# Minibinder design against a FeoA-like domain protein

The target is the ferrous iron transporter FeoA-like domain-containing protein from an Actinomycetes bacterium.

Target sequence: MVARIDERLGHPDRCPHGWPVDPEVEKAENRDLAPLSALEPGARATIVRLAEHDGDLLHWFYDQDLVPGREIEVRETQPAAGQVTVKLNGHERAIGEKAADGLFVRQTA

Starting binder sequence: QSVPERLRRFIALTRRVAAGSPRLRPKARMLVELGEEALRDGVPPHGFRLLRSYADHYDDQYRRERAQ

Predicted complex (target, then binder):
Amino acid sequence: MVARIDERLGHPDRCPHGWPVDPEVEKAENRDLAPLSALEPGARATIVRLAEHDGDLLHWFYDQDLVPGREIEVRETQPAAGQVTVKLNGHERAIGEKAADGLFVRQTA
Amino acid sequence: QSVPERLRRFIALTRRVAAGSPRLRPKARMLVELGEEALRDGVPPHGFRLLRSYADHYDDQYRRERAQ
Repeated sequence: MVARIDERLGHPDRCPHGWPVDPEVEKAENRDLAPLSALEPGARATIVRLAEHDGDLLHWFYDQDLVPGREIEVRETQPAAGQVTVKLNGHERAIGEKAADGLFVRQTA
Repeated sequence: QSVPERLRRFIALTRRVAAGSPRLRPKARMLVELGEEALRDGVPPHGFRLLRSYADHYDDQYRRERAQ
């Protein structure tokens, strides 16, 4: 069944939300990723995977252009407010810390 | 919910996308066919996850199309 799914979908390396199709690739990649909420101010990263457990959150990620491949910079953290201020596409915006928990990123700087 | 129940739900969601979006219809119909095959034949957990991810993705594209 999995081979048929893979064939019909055109042999994707990743699902649309950024998760590797191959479990061994996923496992190896886990070492290079962190949730956005774990990064310090000044960190730069690329979004790699979106958490899939909450469909409303997934919809919100796409509405905000928080999608795999986007570069993002952590500008400031506001723990008391449960928020992280980021720079995305040249614009600063605050996102909730729980939402930031669902953005798995590779730090680039 | 059991895997068959969850799978039927994602198939129904994807059928609505196929009915509502000429642009997404070919992809959505193909995904419905795969979901129906998974119901008949069973699917391991990582195969189910892949089908779900595509169903959610096409639904999100459809919702964005409707919002404009």

Every structure and binding outcome here is a computed prediction, and nothing has been measured.

## Round 1: p.Asp60Thr

Asp60, in the binder's third helix, rests against target Tyr62. With threonine there, the design ranks about the same as the start, and the change is not kept. Thr60 still touches Tyr62 and adds packing and a hydrogen bond with target His59, but these bring no evident benefit.

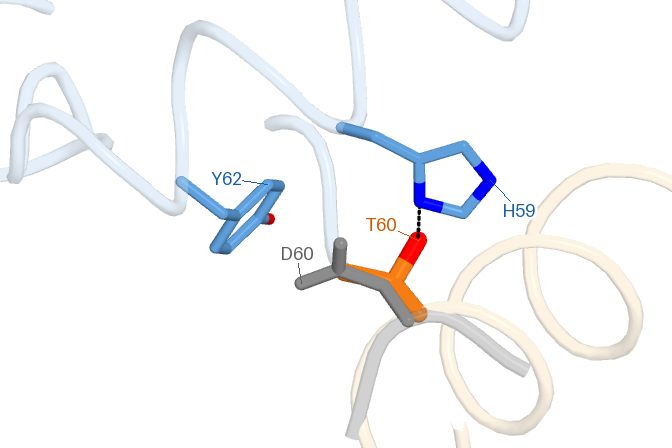
Binder p.Asp60Thr beside target His59 and Tyr62, with the old side chain gray, the new one orange and target residues blue. Each close-up shows one of several predicted models, with close polar atoms joined by dashes; only those that persist from model to model count as bonds in the text.

## Round 2: p.Arg63Pro

Further along helix 3, binder Arg63 lies against target His59. Predicted affinity falls sharply with proline, so the starting design stays. The model cannot place this variant reliably, which leaves its contacts unknown. Proline lacks the backbone NH used in helical hydrogen bonding and may distort the end of the helix.

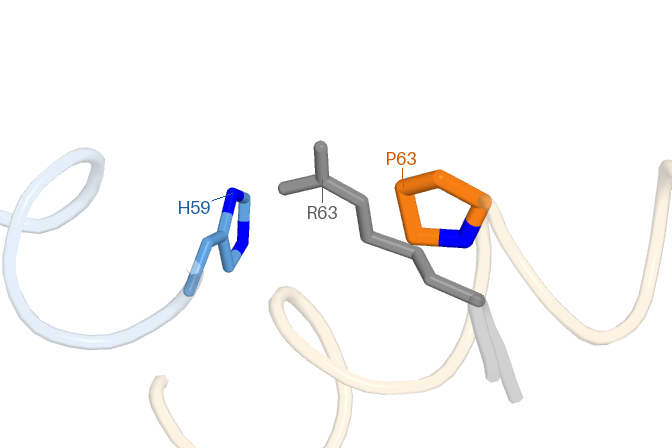
Binder p.Arg63Pro with target His59.

## Round 3: p.His46Arg

Binder His46, early in helix 3, touches target Val2. Arginine leaves the ranking essentially unchanged and is not adopted. Arg46 meets target Pro23 instead. Elsewhere the binder gains contacts with target Pro12 and His17 and loses some with Leu9 and Val21, so gains and losses may cancel.

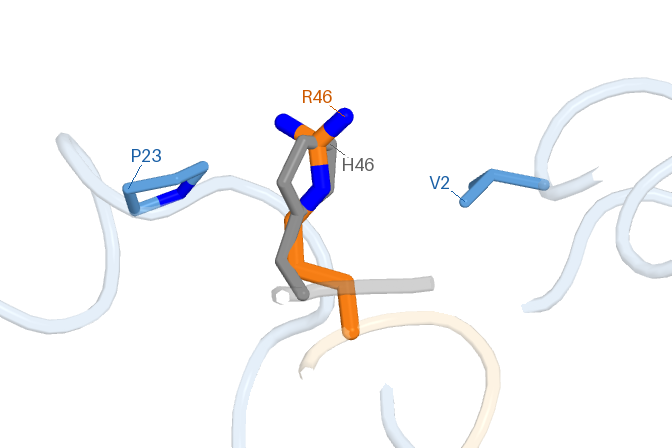
Binder p.His46Arg with target Val2 and Pro23.

## Round 4: p.Val32Ile + p.His46Arg

The same replacement of binder His46, next to target Val2, is paired with a change at Val32, a helix 2 residue with no stable target contact. The pair comes out about level with the start, and neither is kept. Ile32 also stays off the target, and Arg46 again meets target Pro23. The extra methylene at position 32 seems to have nothing to offer the interface.

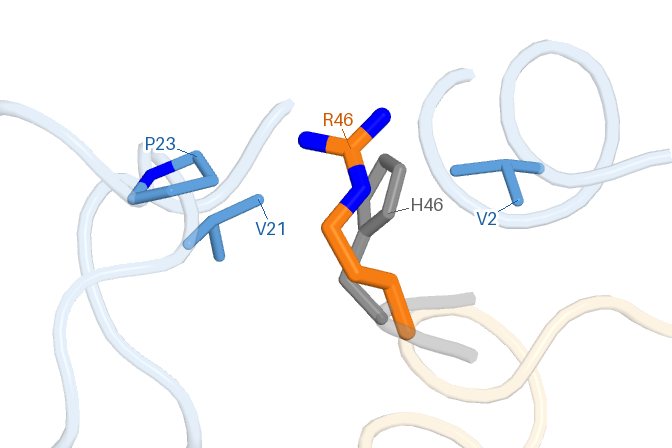
Binder p.His46Arg with target Val2, Val21 and Pro23.

## Round 5: p.Leu51Tyr

Leu51 in binder helix 3 makes a hydrophobic contact with target Ile5. The tyrosine variant ranks worse and is dropped. No dependable bound arrangement emerges, but a plausible reading is that a large ring with a polar tip fits poorly in a space suited to leucine.

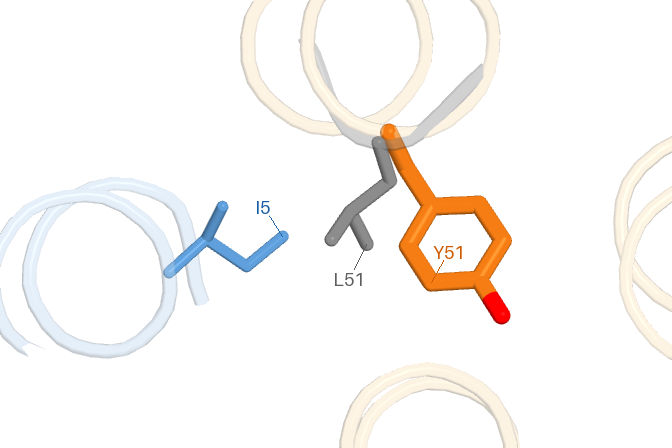
Binder p.Leu51Tyr with target Ile5.

## Round 6: p.Glu37Asp

Glu37 in binder helix 2 touches target Met1 and Arg4 and forms salt bridges with Arg4 and Arg8. Predicted affinity increases with aspartate, making this the best design so far.

Asp37 retains the Met1 contact and the Arg4 salt bridge, but gives up the Arg8 bridge and the packing against Arg4. Binder Arg64 also stops packing against target Tyr62. These losses do not explain the gain, though a shorter acid may pay less in flexibility when it pairs with Arg4.

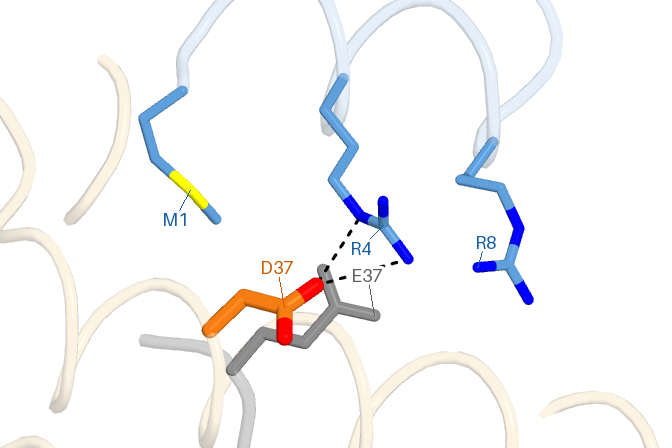
Binder p.Glu37Asp with target Met1, Arg4 and Arg8.

## Round 7: p.Asp56Tyr + p.His57Asp

In helix 3, binder Asp56 only grazes target His17, while binder His57 sits against target Pro16. The double change comes out far ahead in the prediction, and both residues join Asp37 in the best design so far.

Tyr56 reaches target Asp54, Gly55 and Leu58, and Asp57 stays on Pro16. Binder Arg52 gains packing with target Glu52, and binder Arg63 gains a salt bridge with target Asp56. The ring probably covers surface that the short acid could not reach, but neither change is tested alone, so the credit cannot be divided.

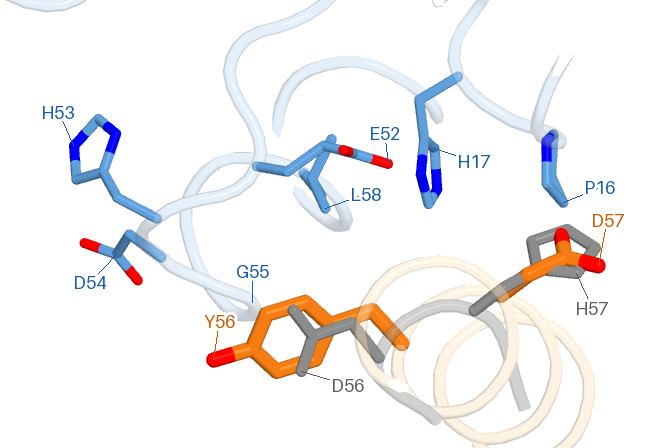
Binder p.Asp56Tyr + p.His57Asp with target residues including Pro16, His17, Asp54, Gly55 and Leu58.

## Round 8: p.Arg49Lys

Binder Arg49, in helix 3, forms a salt bridge with target Glu26 and a hydrogen bond to the backbone of target Pro20. Predicted affinity holds roughly steady with lysine, and arginine stays. Lys49 only brushes target Glu26 and Glu52, while binder His46 picks up target Pro23. Arginine's polar contacts may be worth little here, or the new contact may compensate.

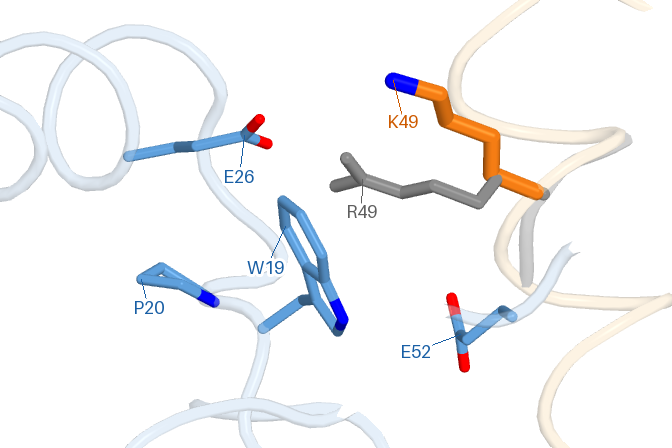
Binder p.Arg49Lys with target Trp19, Pro20, Glu26 and Glu52.

## Round 9: p.Arg63Thr

Binder Arg63 now pairs with target Asp56 as well as lying against target His59. Threonine ranks far worse than the best design so far and is discarded. Thr63 makes no lasting contact with the target, and binder Tyr56 loses target Asp54. A short, neutral side chain probably cannot replace arginine's reach and charge, and its branching is also less suited to a helix.

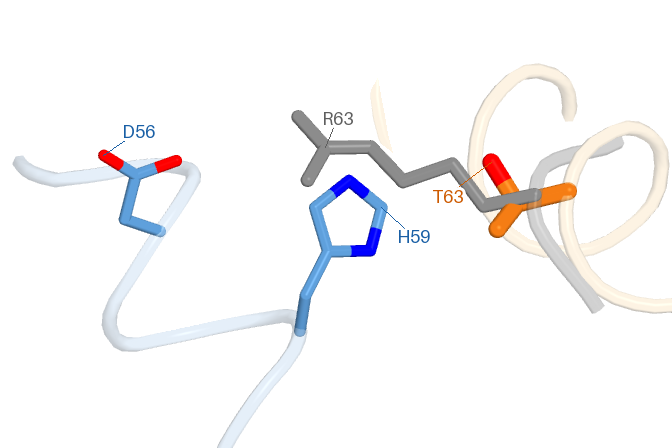
Binder p.Arg63Thr with target Asp56 and His59.

## Round 10: p.Asp60Thr

The change from round 1 returns on the best design so far, where binder Asp60 hydrogen-bonds to target His59 and touches target Tyr62. Predicted affinity rises, and Thr60 is carried forward.

Threonine nestles against both rings, without the hydrogen bond. Its methyl group may suit them better than a carboxylate does. Since the same change made no clear difference earlier, its value appears to depend on the changes kept in between, perhaps those a helical turn away at binder positions 56 and 57.

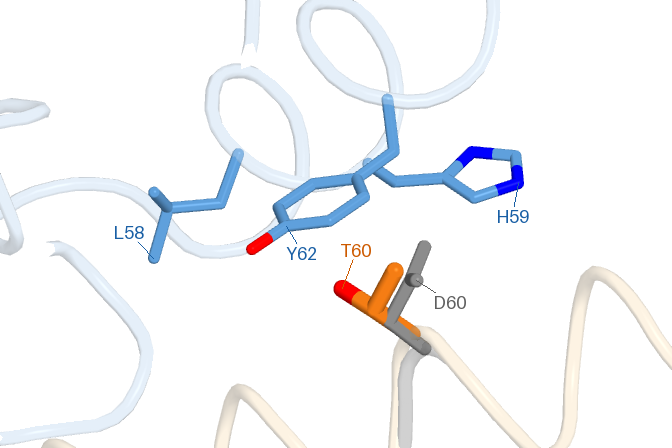
Binder p.Asp60Thr with target Leu58, His59 and Tyr62.

## Round 11: p.Arg63Lys

Binder Arg63 has its salt bridge with target Asp56 and now both touches and hydrogen-bonds to target His59. Lysine makes little difference to the ranking, so arginine remains. Lys63 preserves the salt bridge and the packing but not the hydrogen bond, which suggests that length and positive charge are what count.

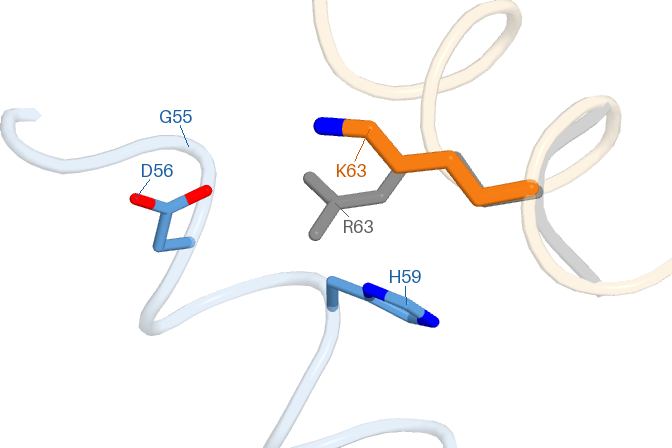
Binder p.Arg63Lys with target Gly55, Asp56 and His59.

## Round 12: p.His46Leu

Leucine replaces binder His46, which still touches target Val2. Predicted affinity is about the same, and the change is left out. Leu46 keeps Val2 and adds target Val21. With histidine, arginine and leucine faring alike, this position seems tolerant of quite different chemistry.

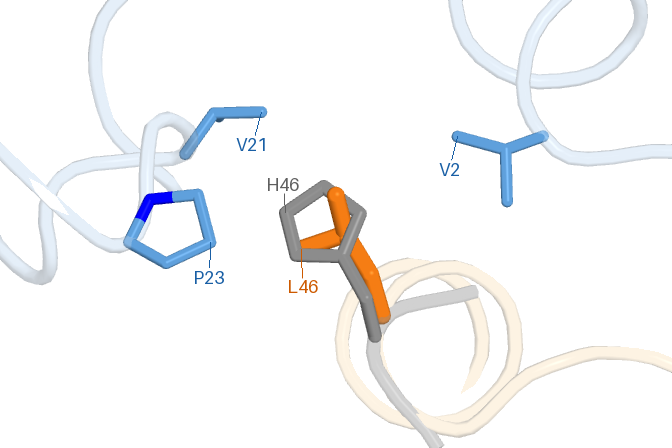
Binder p.His46Leu with target Val2, Val21 and Pro23.

## Round 13: p.Asp37Ile + p.Arg63Ala

Binder Asp37 touches target Met1 and pairs with target Arg4, while binder Arg63 engages target Asp56 and His59. Together the changes come out behind in the prediction, and neither is kept.

Ile37 holds on to Met1, Ala63 scarcely reaches His59, and both positions lose their salt bridges. A new hydrogen bond from binder Asp59 to target His59 does not make up the difference. The lost charge pairs are the likely cause, though the share of each change is unknown.

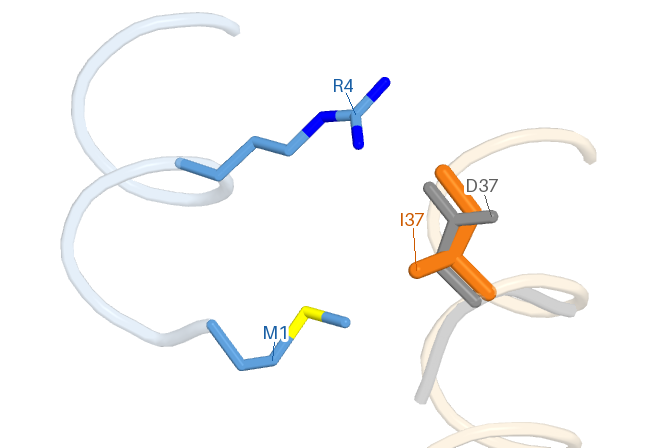
Binder p.Asp37Ile with target Met1 and Arg4.

## Round 14: p.Glu33Tyr

Glu33 in binder helix 2 forms a salt bridge with target Arg8. With tyrosine, predicted affinity decreases steeply, and glutamate stays. Tyr33 only skims target Arg4 and Arg8. Binder Asp37 also loses target Met1, binder Arg49 its hydrogen bond to target Pro20, and binder Arg64 its packing with target Tyr62. Such scattered losses suggest that the charge pair helps seat the whole binder.

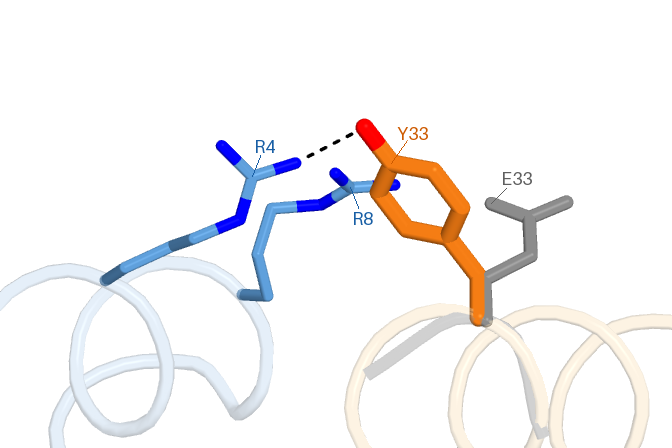
Binder p.Glu33Tyr with target Arg4 and Arg8.

## Round 15: p.Leu51Ala

Binder Leu51, in contact with target Ile5, is shortened to alanine. The variant comes out far behind in the prediction and is set aside. Ala51 hardly reaches Ile5. Binder Leu50 gains target Asp6, but binder Glu33, Leu34 and Asp37 lose contacts with target Arg8, Arg4 and Met1, respectively. As tyrosine also ranks worse, leucine probably has the size and shape needed to support the fit against this target helix.

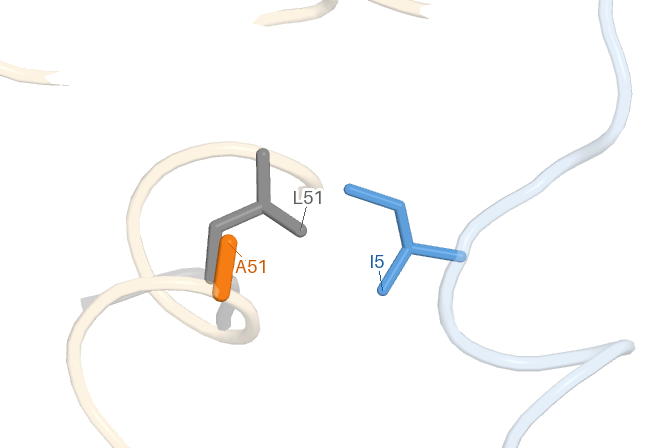
Binder p.Leu51Ala with target Ile5.

## Round 16: p.Arg52Lys

Binder Arg52, in helix 3, lies against target Glu52, forms a salt bridge with it and hydrogen-bonds to its backbone. The ranking barely moves with lysine, so arginine is retained. Lys52 keeps the packing and the backbone hydrogen bond, which suggests that the missing salt bridge contributes little.

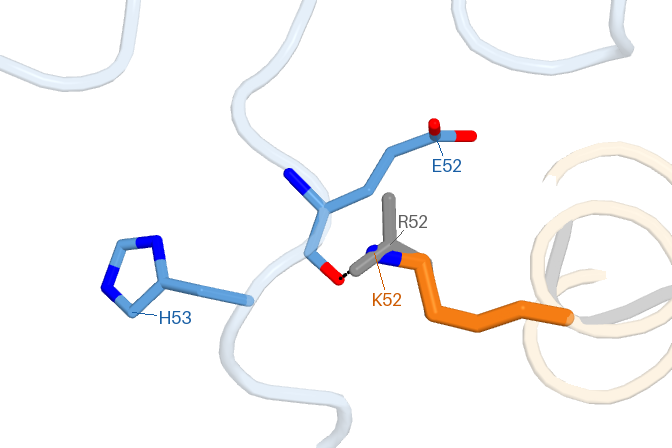
Binder p.Arg52Lys with target Glu52 and His53.

## The resulting design

The best design overall comes from round 10 and carries p.Glu37Asp + p.Asp56Tyr + p.His57Asp + p.Asp60Thr. It ranks far better than the start, and its interface is predicted with confidence.

Final binder sequence: QSVPERLRRFIALTRRVAAGSPRLRPKARMLVELGEDALRDGVPPHGFRLLRSYAYDYDTQYRRERAQ

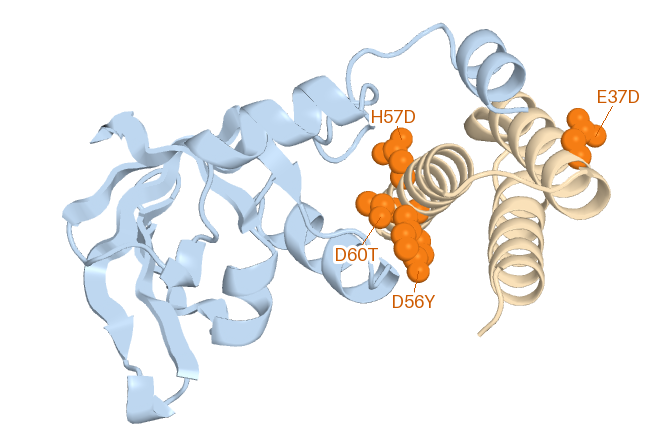
The final complex, with the target pale blue, the binder pale orange and side chains that differ from the start as orange spheres.

## What this target wants from a binder

Along the target's first helix, the predictions favor acids beside a hydrophobic patch. Binder Glu33 pairs with target Arg8, and aspartate is preferred to glutamate at binder position 37, facing target Arg4. Binder Leu51 fits against target Ile5. Binder Met30, Leu34, Leu50 and Tyr54 also line this helix, although their importance is untested.

Around target Asp54 to Tyr62, the predictions favor binder Tyr56 and Asp57 as a pair, with Thr60 against target His59 and Tyr62 once the other kept changes are present. Binder position 63 does best with a long, positive side chain, arginine or lysine, that reaches target Asp56. Binder position 46 tolerates arginine or leucine, and positions 49 and 52 each accept lysine, all without a predicted gain.

The predictions argue against tyrosine in place of the acid at binder position 33, a much smaller or bulkier residue at 51, proline or threonine at 63, and removing the charges at 37 and 63 together.